# Editing a minibinder against a bacterial acyl-CoA thioesterase

Target sequence: MSQTRTASIDVEVRYAETDQMGVVHHAVYPVWFELARTRLCEETGFHYAEIENLGYRLMVTGLTLDYRSPARYGDTVSVLCHISRLGSRGVVFAYEIRRGDRQLASGTTTHVWIQASSNRPCRIPEDLEDPFRRLAGKSPRHSRDAPNSIVAESRQ

Starting binder: MRPMRIKLELDKDGDVFIEGDPDELLRFLREFAKTETSEFKEFVEKFLEFLKKKKEEREERER

Here is the predicted structure of the unmutated complex.
């Protein structure tokens, strides 16, 4: 399957996440983004802690948030995440927050790979390259057997 | 709450780029800093320091 993977989680809005009017603070939305991103990245087979144990981390270098409509205490919202851009040194995740069929917000986060020992930018760790390419709907780079034309099946 | 669009970006040289009303961004970042997300901690701190500095500089010029 060469389609971009989308992770989806449901979040029940908590009282502590809201102001006096029961409206979710807009600063909560990136926290929800993180939850969905974590779910998506687990599909690589590596948890964030395992990546850090390999000596690497993803450093956030950008955030966009397009806040359209409030979420309120008592809502359950769906938070969706997929990779919108994958490069050799970084990744952009895109997000959507929905209540039913209504989009409440969208956004992106931009990340670069950092080698922890030097604290300097680096390439995506070799063991993670194909897993992340799979999430992004791209062909493997390091397969011993090149994928056949199954990638064209994204037309399905 | 009004529709709002925020953009916060650091380039490879560490230069800061922002899009949005500075006062709204400062309030957003102060609330964001209260969340317990370690992934964003350094990111938020850089923008908080940047915006606080710009606010202080503006207030000095307007005295």
């Amino acid at each position: 399957m060469s389609q971009t993977r989308t992770a989806s989680i449901d979040v029940e809005v908590r009282y502590a996440e809201t102001d006096q009017m029961g409206v979710v603070h807009h600063a909560v939305y990136p926290v929800w983004f993180e939850l969905a991103r974590t779910r998506l990245c687990e599909e690589t087979g590596f948890h964030y802690a395992e990546i850090e144990n390999l000596g690497y981390r993803l450093m956030v270098t950008g955030l966009t948030l397009d806040y359209r409509s409030p979420a309120r205490y008592g809502d359950t919202v769906s938070v969706l995440c997929h990779i919108s851009r994958l490069g050799s040194r970084g990744v952009v995740f895109a997000y959507e927050i929905r209540r039913g069929d209504r989009q409440l917000a969208s956004g992106t986060t931009t990340h670069v790979w950092i080698q922890a020992s030097s604290n300097r930018p680096c390439r995506i760790p070799e063991d993670l390259e194909d897993p992340f390419r799979r999430l992004a709907g791209k062909s493997p780079r390091h397969s011993r057997d090149a994928p056949n034309s199954i990638v064209a099946e994204s037309r399905q | 709450m009004r529709p709002m669009r925020i953009k916060l970006e650091l380039d490879k040289d560490g230069d800061v780029f922002i899009e949005g009303d500075p006062d709204e961004l400062l309030r957003f970042l102060r609330e964001f800093a209260k969340t317990e997300t370690s992934e964003f901690k350094e990111f938020v701190e850089k923008f908080l320091e940047f915006l606080k500095k710009k606010k202080e500089e503006r207030e000095e010029r307007e005295r």

The structures here are modeled rather than measured, so read every effect on binding as a prediction.

## Mutant 1

For the variant with p.Met1Tyr, p.Thr37Pro and p.Phe43Asn, predicted affinity falls sharply relative to the starting design. No reliable complex emerges, leaving only the old contacts to go on. Binder Met1 rests on target His26 and Tyr67, while loop residue Thr37 hardly engages. Phe43, on the binder's second helix, covers the target strand from Val60 to Leu63, so replacing it with small, polar asparagine is my main suspect.

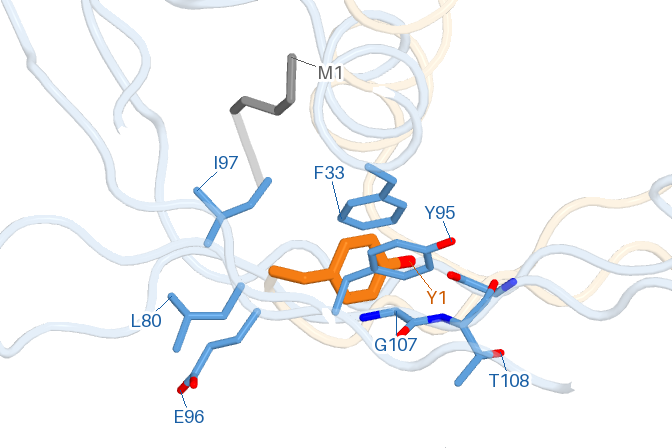
p.Met1Tyr overlaid on the starting pose near target Phe33, Tyr95 and Ile97, with the old side chain gray, the new one orange and target residues blue. Each close-up shows one of several predicted models, with close polar atoms joined by dashes; the description keeps to bonds found in a majority of the models.

## Mutant 2

With p.Phe28Val, p.Thr37Gln and p.Glu39Ala, modeled affinity drops steeply. Phe28, on the binder's first helix, spans target His26, Ala27, Pro30, Leu63 and Leu65, whereas valine only grazes His26. Alanine in the binder's loop gives up the salt bridge to target Arg37. Gln37 adds a hydrogen bond to target Glu34, apparently too little to compensate.

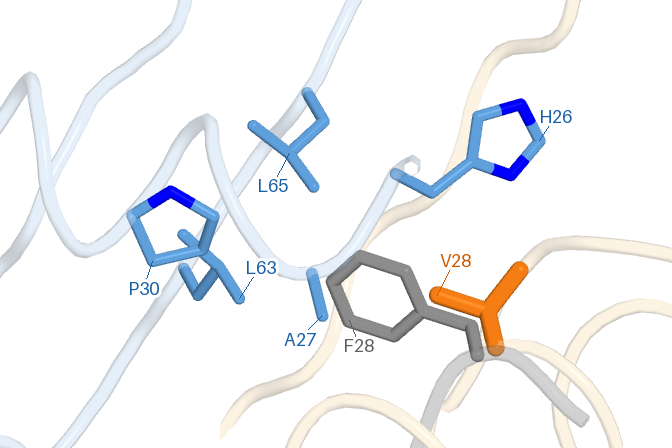
p.Phe28Val with target His26, Ala27, Pro30, Leu63 and Leu65.

## Mutant 3

Flag on p.Met1Gly, p.Arg5Lys and p.Leu8Phe: predicted affinity is roughly unchanged. Glycine loses the N-terminal packing on target His26 and Tyr67, while Lys5 settles against target Asp66. Phe8 keeps the binder strand's hydrogen bond to target Leu63, which uses backbone atoms and so can survive a side-chain swap. The starting design remains the running best.

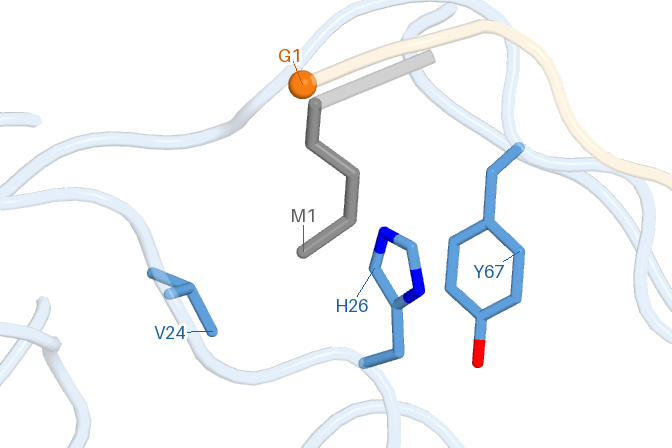
p.Met1Gly with target Val24, His26 and Tyr67.

## Mutant 4

Combining p.Lys7Ser, p.Thr35Leu, p.Phe40Tyr and p.Phe50His gives a predicted gain in affinity. On the binder's second helix, Tyr40 retains phenylalanine's packing on target Pro30 and Val60, loses Thr109, and adds a hydrogen bond to the Pro30 backbone, which its hydroxyl makes possible. Loop residue 35 moves from target Val31 to Ala27 and Val28. Ser7 largely lets go of target Thr64, and position 50 makes no lasting contact either way.

The new bond and the larger hydrophobic leucine are plausible contributors, though neither is isolated. All four edits enter the running best.

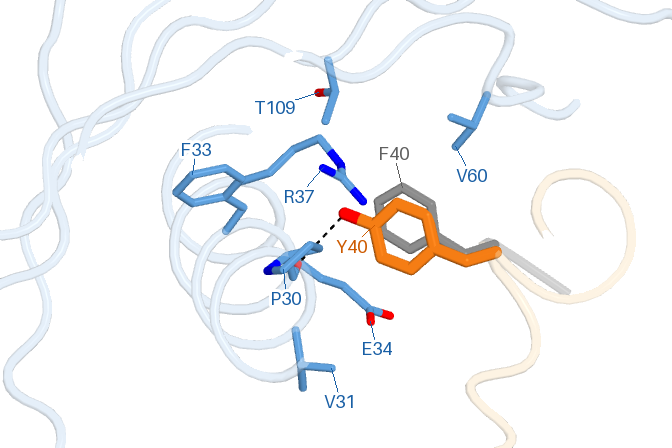
p.Phe40Tyr among target residues including Pro30, Val60 and Thr109.

## Mutant 5

Relative to the running best, the mutant with p.Arg5Trp, p.Ile6Leu, p.Phe28Gln and p.Phe32Met is predicted to bind far worse. Its placement is too uncertain to read contacts from. Tryptophan cannot reproduce Arg5's salt bridge to target Asp66. The other edits alter binder side chains lying on target Ala27, Pro30, Leu63 and Leu65, a nonpolar patch that may suit glutamine poorly.

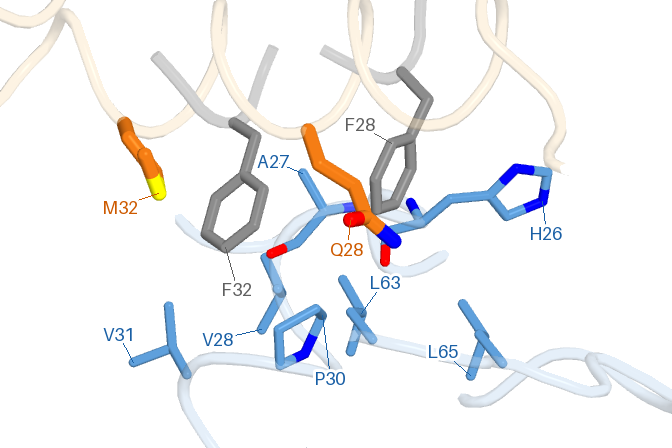
p.Phe28Gln and p.Phe32Met overlaid on the earlier pose near target Ala27, Pro30 and Leu63.

## Mutant 6

For the variant with p.Leu10Met, p.Phe28Val and p.Phe32Leu, computed affinity rises. Binder Met10 keeps its backbone bond to target Thr61 and now packs against it too. The first helix loses two rings: Val28 rests only on target Ala27, and Leu32 just brushes Pro30 and Leu63. Meanwhile, binder Glu24 and Arg27 gain hydrogen bonds to target His26 and His25 respectively, although Tyr40 loses its bond to target Pro30.

Smaller side chains may let the helix settle closer to the histidines. Val28 also appears in mutant 2, so its value seems to depend on its neighbors. This becomes the running best.

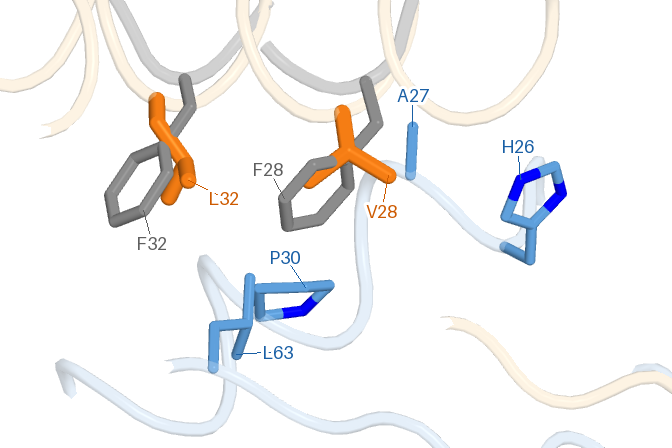
p.Phe28Val and p.Phe32Leu, with the old binder overlaid on the new pose, near target His26, Ala27, Pro30 and Leu63.

## Mutant 7

With p.Arg2Leu, p.Ile6Val, p.Glu39Pro and p.Glu42Val, expected affinity falls a long way. Binder positions 2 and 6 keep their contacts. Pro39 still touches target Tyr48 but, lacking both a charge and an amide hydrogen, loses the Arg37 salt bridge and Val60 backbone bond. Val42 stays on target Met59 but cannot pair with Arg57. Losing both salt bridges probably matters.

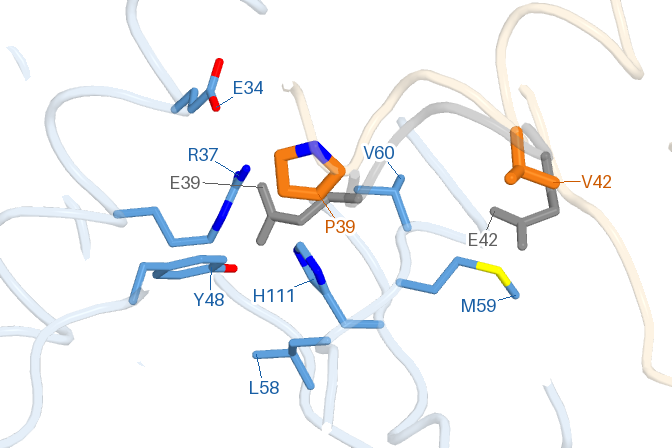
p.Glu39Pro and p.Glu42Val with target residues including Arg37, Tyr48, Met59 and Val60.

## Mutant 8

Flag on p.Arg5Leu, p.Ser7Asn, p.Arg27Tyr and p.Glu42Leu: a large predicted affinity loss. Leu5 and Leu42 still touch the target but forfeit the salt bridges to its Asp66 and Arg57. Tyr27 trades the hydrogen bond to target His25 for packing on Ala27. Extra contacts, including Asn7 on target Thr64, seem a poor substitute for those polar pairings.

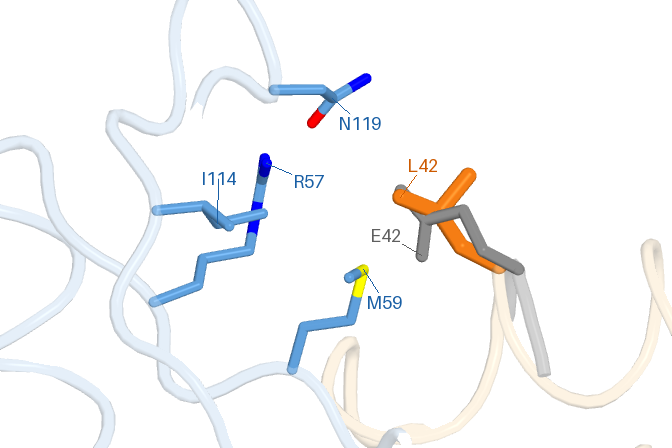
p.Glu42Leu with target Arg57, Met59, Ile114 and Asn119.

## Mutant 9

The set p.Leu8Gly, p.Glu9Lys and p.Phe43Met produces a heavy loss in modeled affinity. The binder shifts position. Gly8 loses the backbone bond to target Leu63, perhaps because glycine loosens the strand, and the already marginal position 9 disengages. Met43 holds none of phenylalanine's contacts with target Val60 through Leu63, suggesting that hydrophobicity alone is insufficient there.

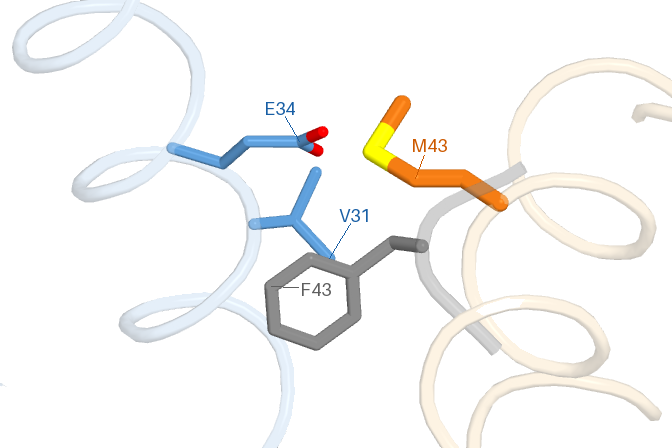
p.Phe43Met, with the old binder overlaid on the new pose, near target Val31 and Glu34.

## Mutant 10

Relative to the running best, the combination of p.Met1Gln, p.Ile6Tyr, p.Leu35Arg and p.Tyr40Leu is expected to bind much worse. The edited sites don't explain this well. Gln1 gains hydrogen bonds to target Asp19 and His26, Tyr6 adds target Leu63, Arg35 moves from target Glu34 to Val31, and Leu40 adds target Pro30. However, binder Glu24 and Arg27 both lose their histidine bonds, so the first helix may be seated less well.

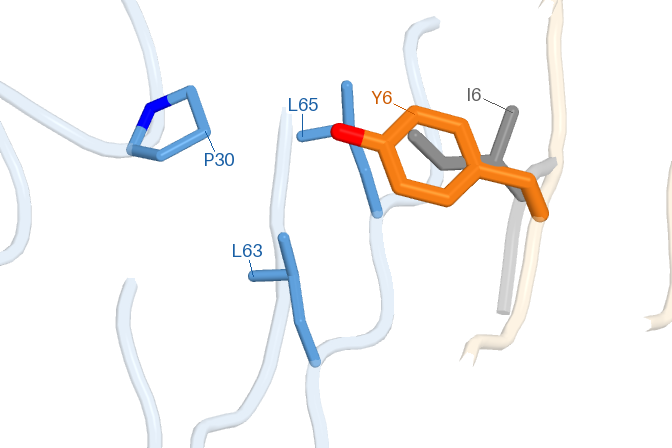
p.Ile6Tyr with target Pro30, Leu63 and Leu65.

## Mutant 11

For the variant with p.Ser7Thr, p.Tyr40Ala and p.Phe43Leu, predicted affinity falls sharply. The model finds no dependable binding position. Binder Ser7 hardly touches the target, so I suspect the two rings removed from the second helix. Both lie on target Val60, and alanine and leucine would offer less surface there.

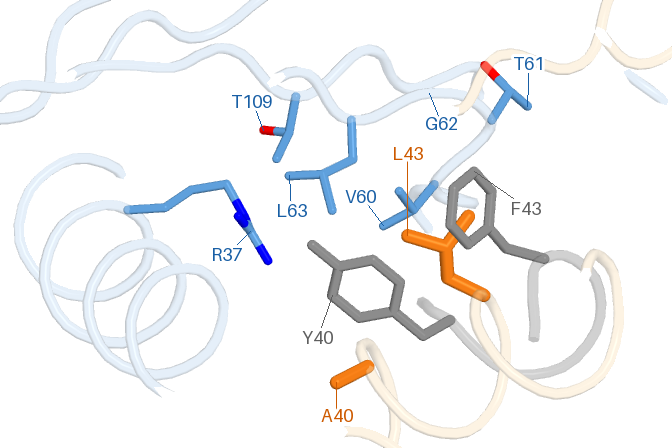
p.Phe43Leu and p.Tyr40Ala with target residues including Val60, Thr61, Gly62 and Leu63.

## Mutant 12

With p.Met4Ala, p.Glu24Thr and p.Glu39Asp, computed affinity falls. Ala4 keeps the backbone bond to target Tyr67 but loses its packing on Tyr67 and His26. Thr24 touches target His26 without hydrogen bonding. Asp39 preserves the salt bridge to target Arg37, yet sits against like-charged Glu34 and loses Tyr48 and the Val60 bond. Keeping the charge may soften the loss, but side-chain length appears to count too.

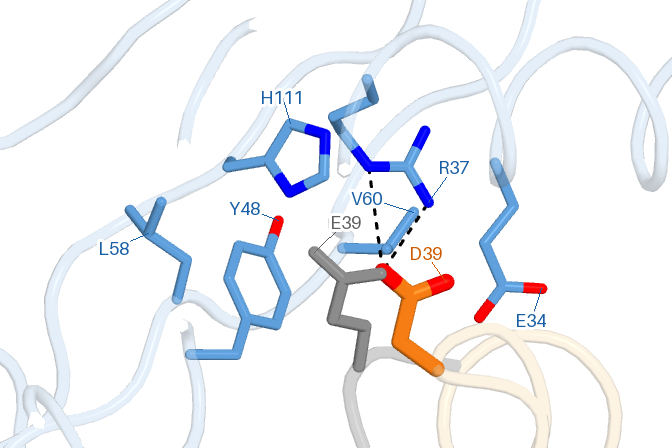
p.Glu39Asp with target residues including Glu34, Arg37, Tyr48 and Val60.

## Mutant 13

Flag on p.Arg2Lys, p.Ile6Val and p.Glu39Asn: a steep predicted drop in affinity. Binder position 2 has little contact to lose, and Val6 still holds target Leu65. Asn39 keeps the Val60 backbone bond and hydrogen bonds to target Tyr48, but cannot form the Arg37 salt bridge. That points toward the missing charge, although binder Arg27 also releases target His25.

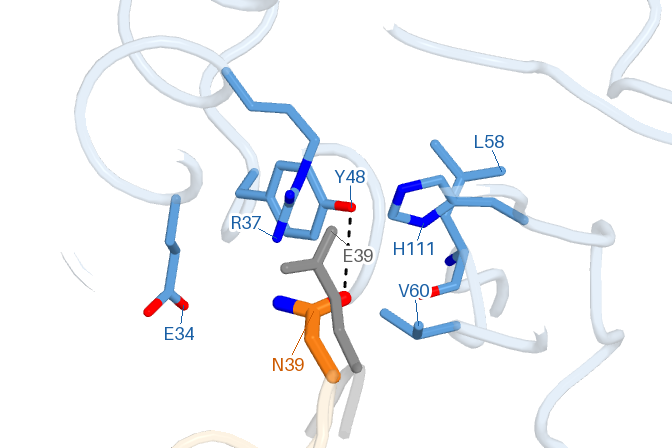
p.Glu39Asn with target residues including Arg37, Tyr48 and Val60.

## Mutant 14

Together, p.Met1Leu, p.Glu9Lys, p.Glu24Asn and p.Glu42Gln give a large loss in predicted affinity. Leu1 leaves target Tyr67, Asn24 loses the bond to target His26, and Gln42 leaves target Arg57 and Met59. Lys9 remains peripheral. Neutral amides seem to be poor stand-ins for the binder's glutamates at 24 and 42.

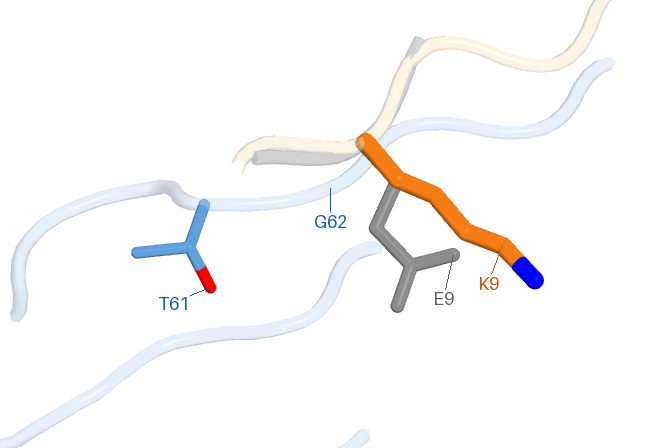
p.Glu9Lys with target Thr61 and Gly62.

## Mutant 15

Relative to the running best, the mutant with p.Ser7Ile, p.Glu39Phe, p.Glu42Met and p.Phe43Arg is modeled to bind far worse. No trustworthy complex comes out. The edits remove the acidic partners of target Arg37 and Arg57 and put a charge where Phe43 covers the target's strand. Any of these could be costly.

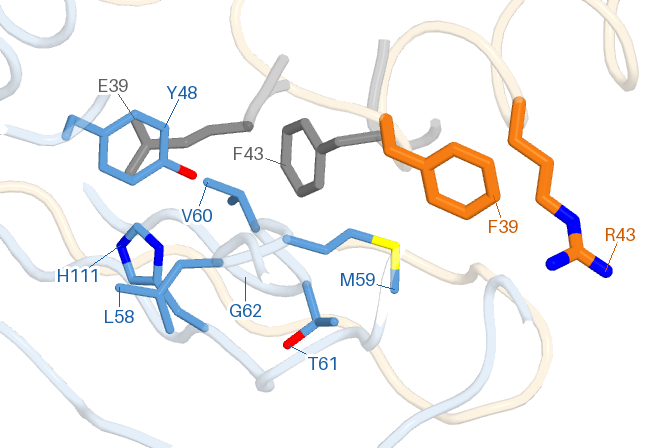
p.Glu39Phe and p.Phe43Arg overlaid on the earlier pose near target Tyr48, Met59 and Val60.

## Mutant 16

For the variant with p.Ile6Val, p.Glu9Asp and p.Glu39Arg, expected affinity drops heavily. Val6 keeps its backbone bond to target Leu65 but loses the packing, and Asp9 only skims the surface. Arg39 turns the like-charge encounter with target Glu34 into a salt bridge, but surrenders Arg37 and the Val60 bond. That may be a bad exchange, though the accompanying edits prevent a firm attribution.

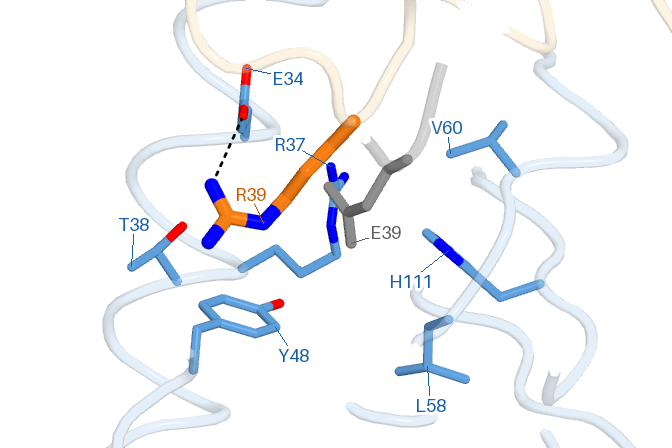
p.Glu39Arg with target residues including Glu34, Arg37, Tyr48 and Val60.

## What the predictions favor

The overall best is mutant 6, which also carries the edits of mutant 4. Its complex is confidently modeled, and it is predicted to bind far better than the starting design.

Final binder: MRPMRISLEMDKDGDVFIEGDPDELLRVLRELAKLETSEYKEFVEKFLEHLKKKKEEREERER

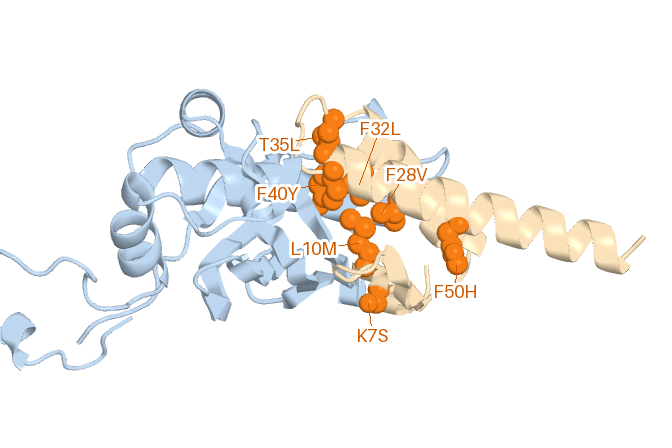
The whole final complex, with the target pale blue, the binder pale orange and side chains that differ from the start as orange spheres.

Every mutant combines edits, so these preferences are inferences. The predictions favor a binder strand whose positions 4, 6, 8 and 10 pair through the backbone with target Tyr67, Leu65, Leu63 and Thr61, with hydrophobic side chains at those sites. On the second helix they favor aromatics, Tyr40 and especially Phe43, over target Val60 and its neighbors. On the first, the smaller Val28 and Leu32 work alongside Met10, with Glu24 and Arg27 reaching target His26 and His25.

They also favor matched charges: binder Arg5 with target Asp66, Glu39 with target Arg37, and Glu42 with target Arg57. Avoid replacing Phe43, neutralizing or reversing those charges, shortening Glu39, putting glycine mid-strand, or adding contacts at the expense of the histidine bonds.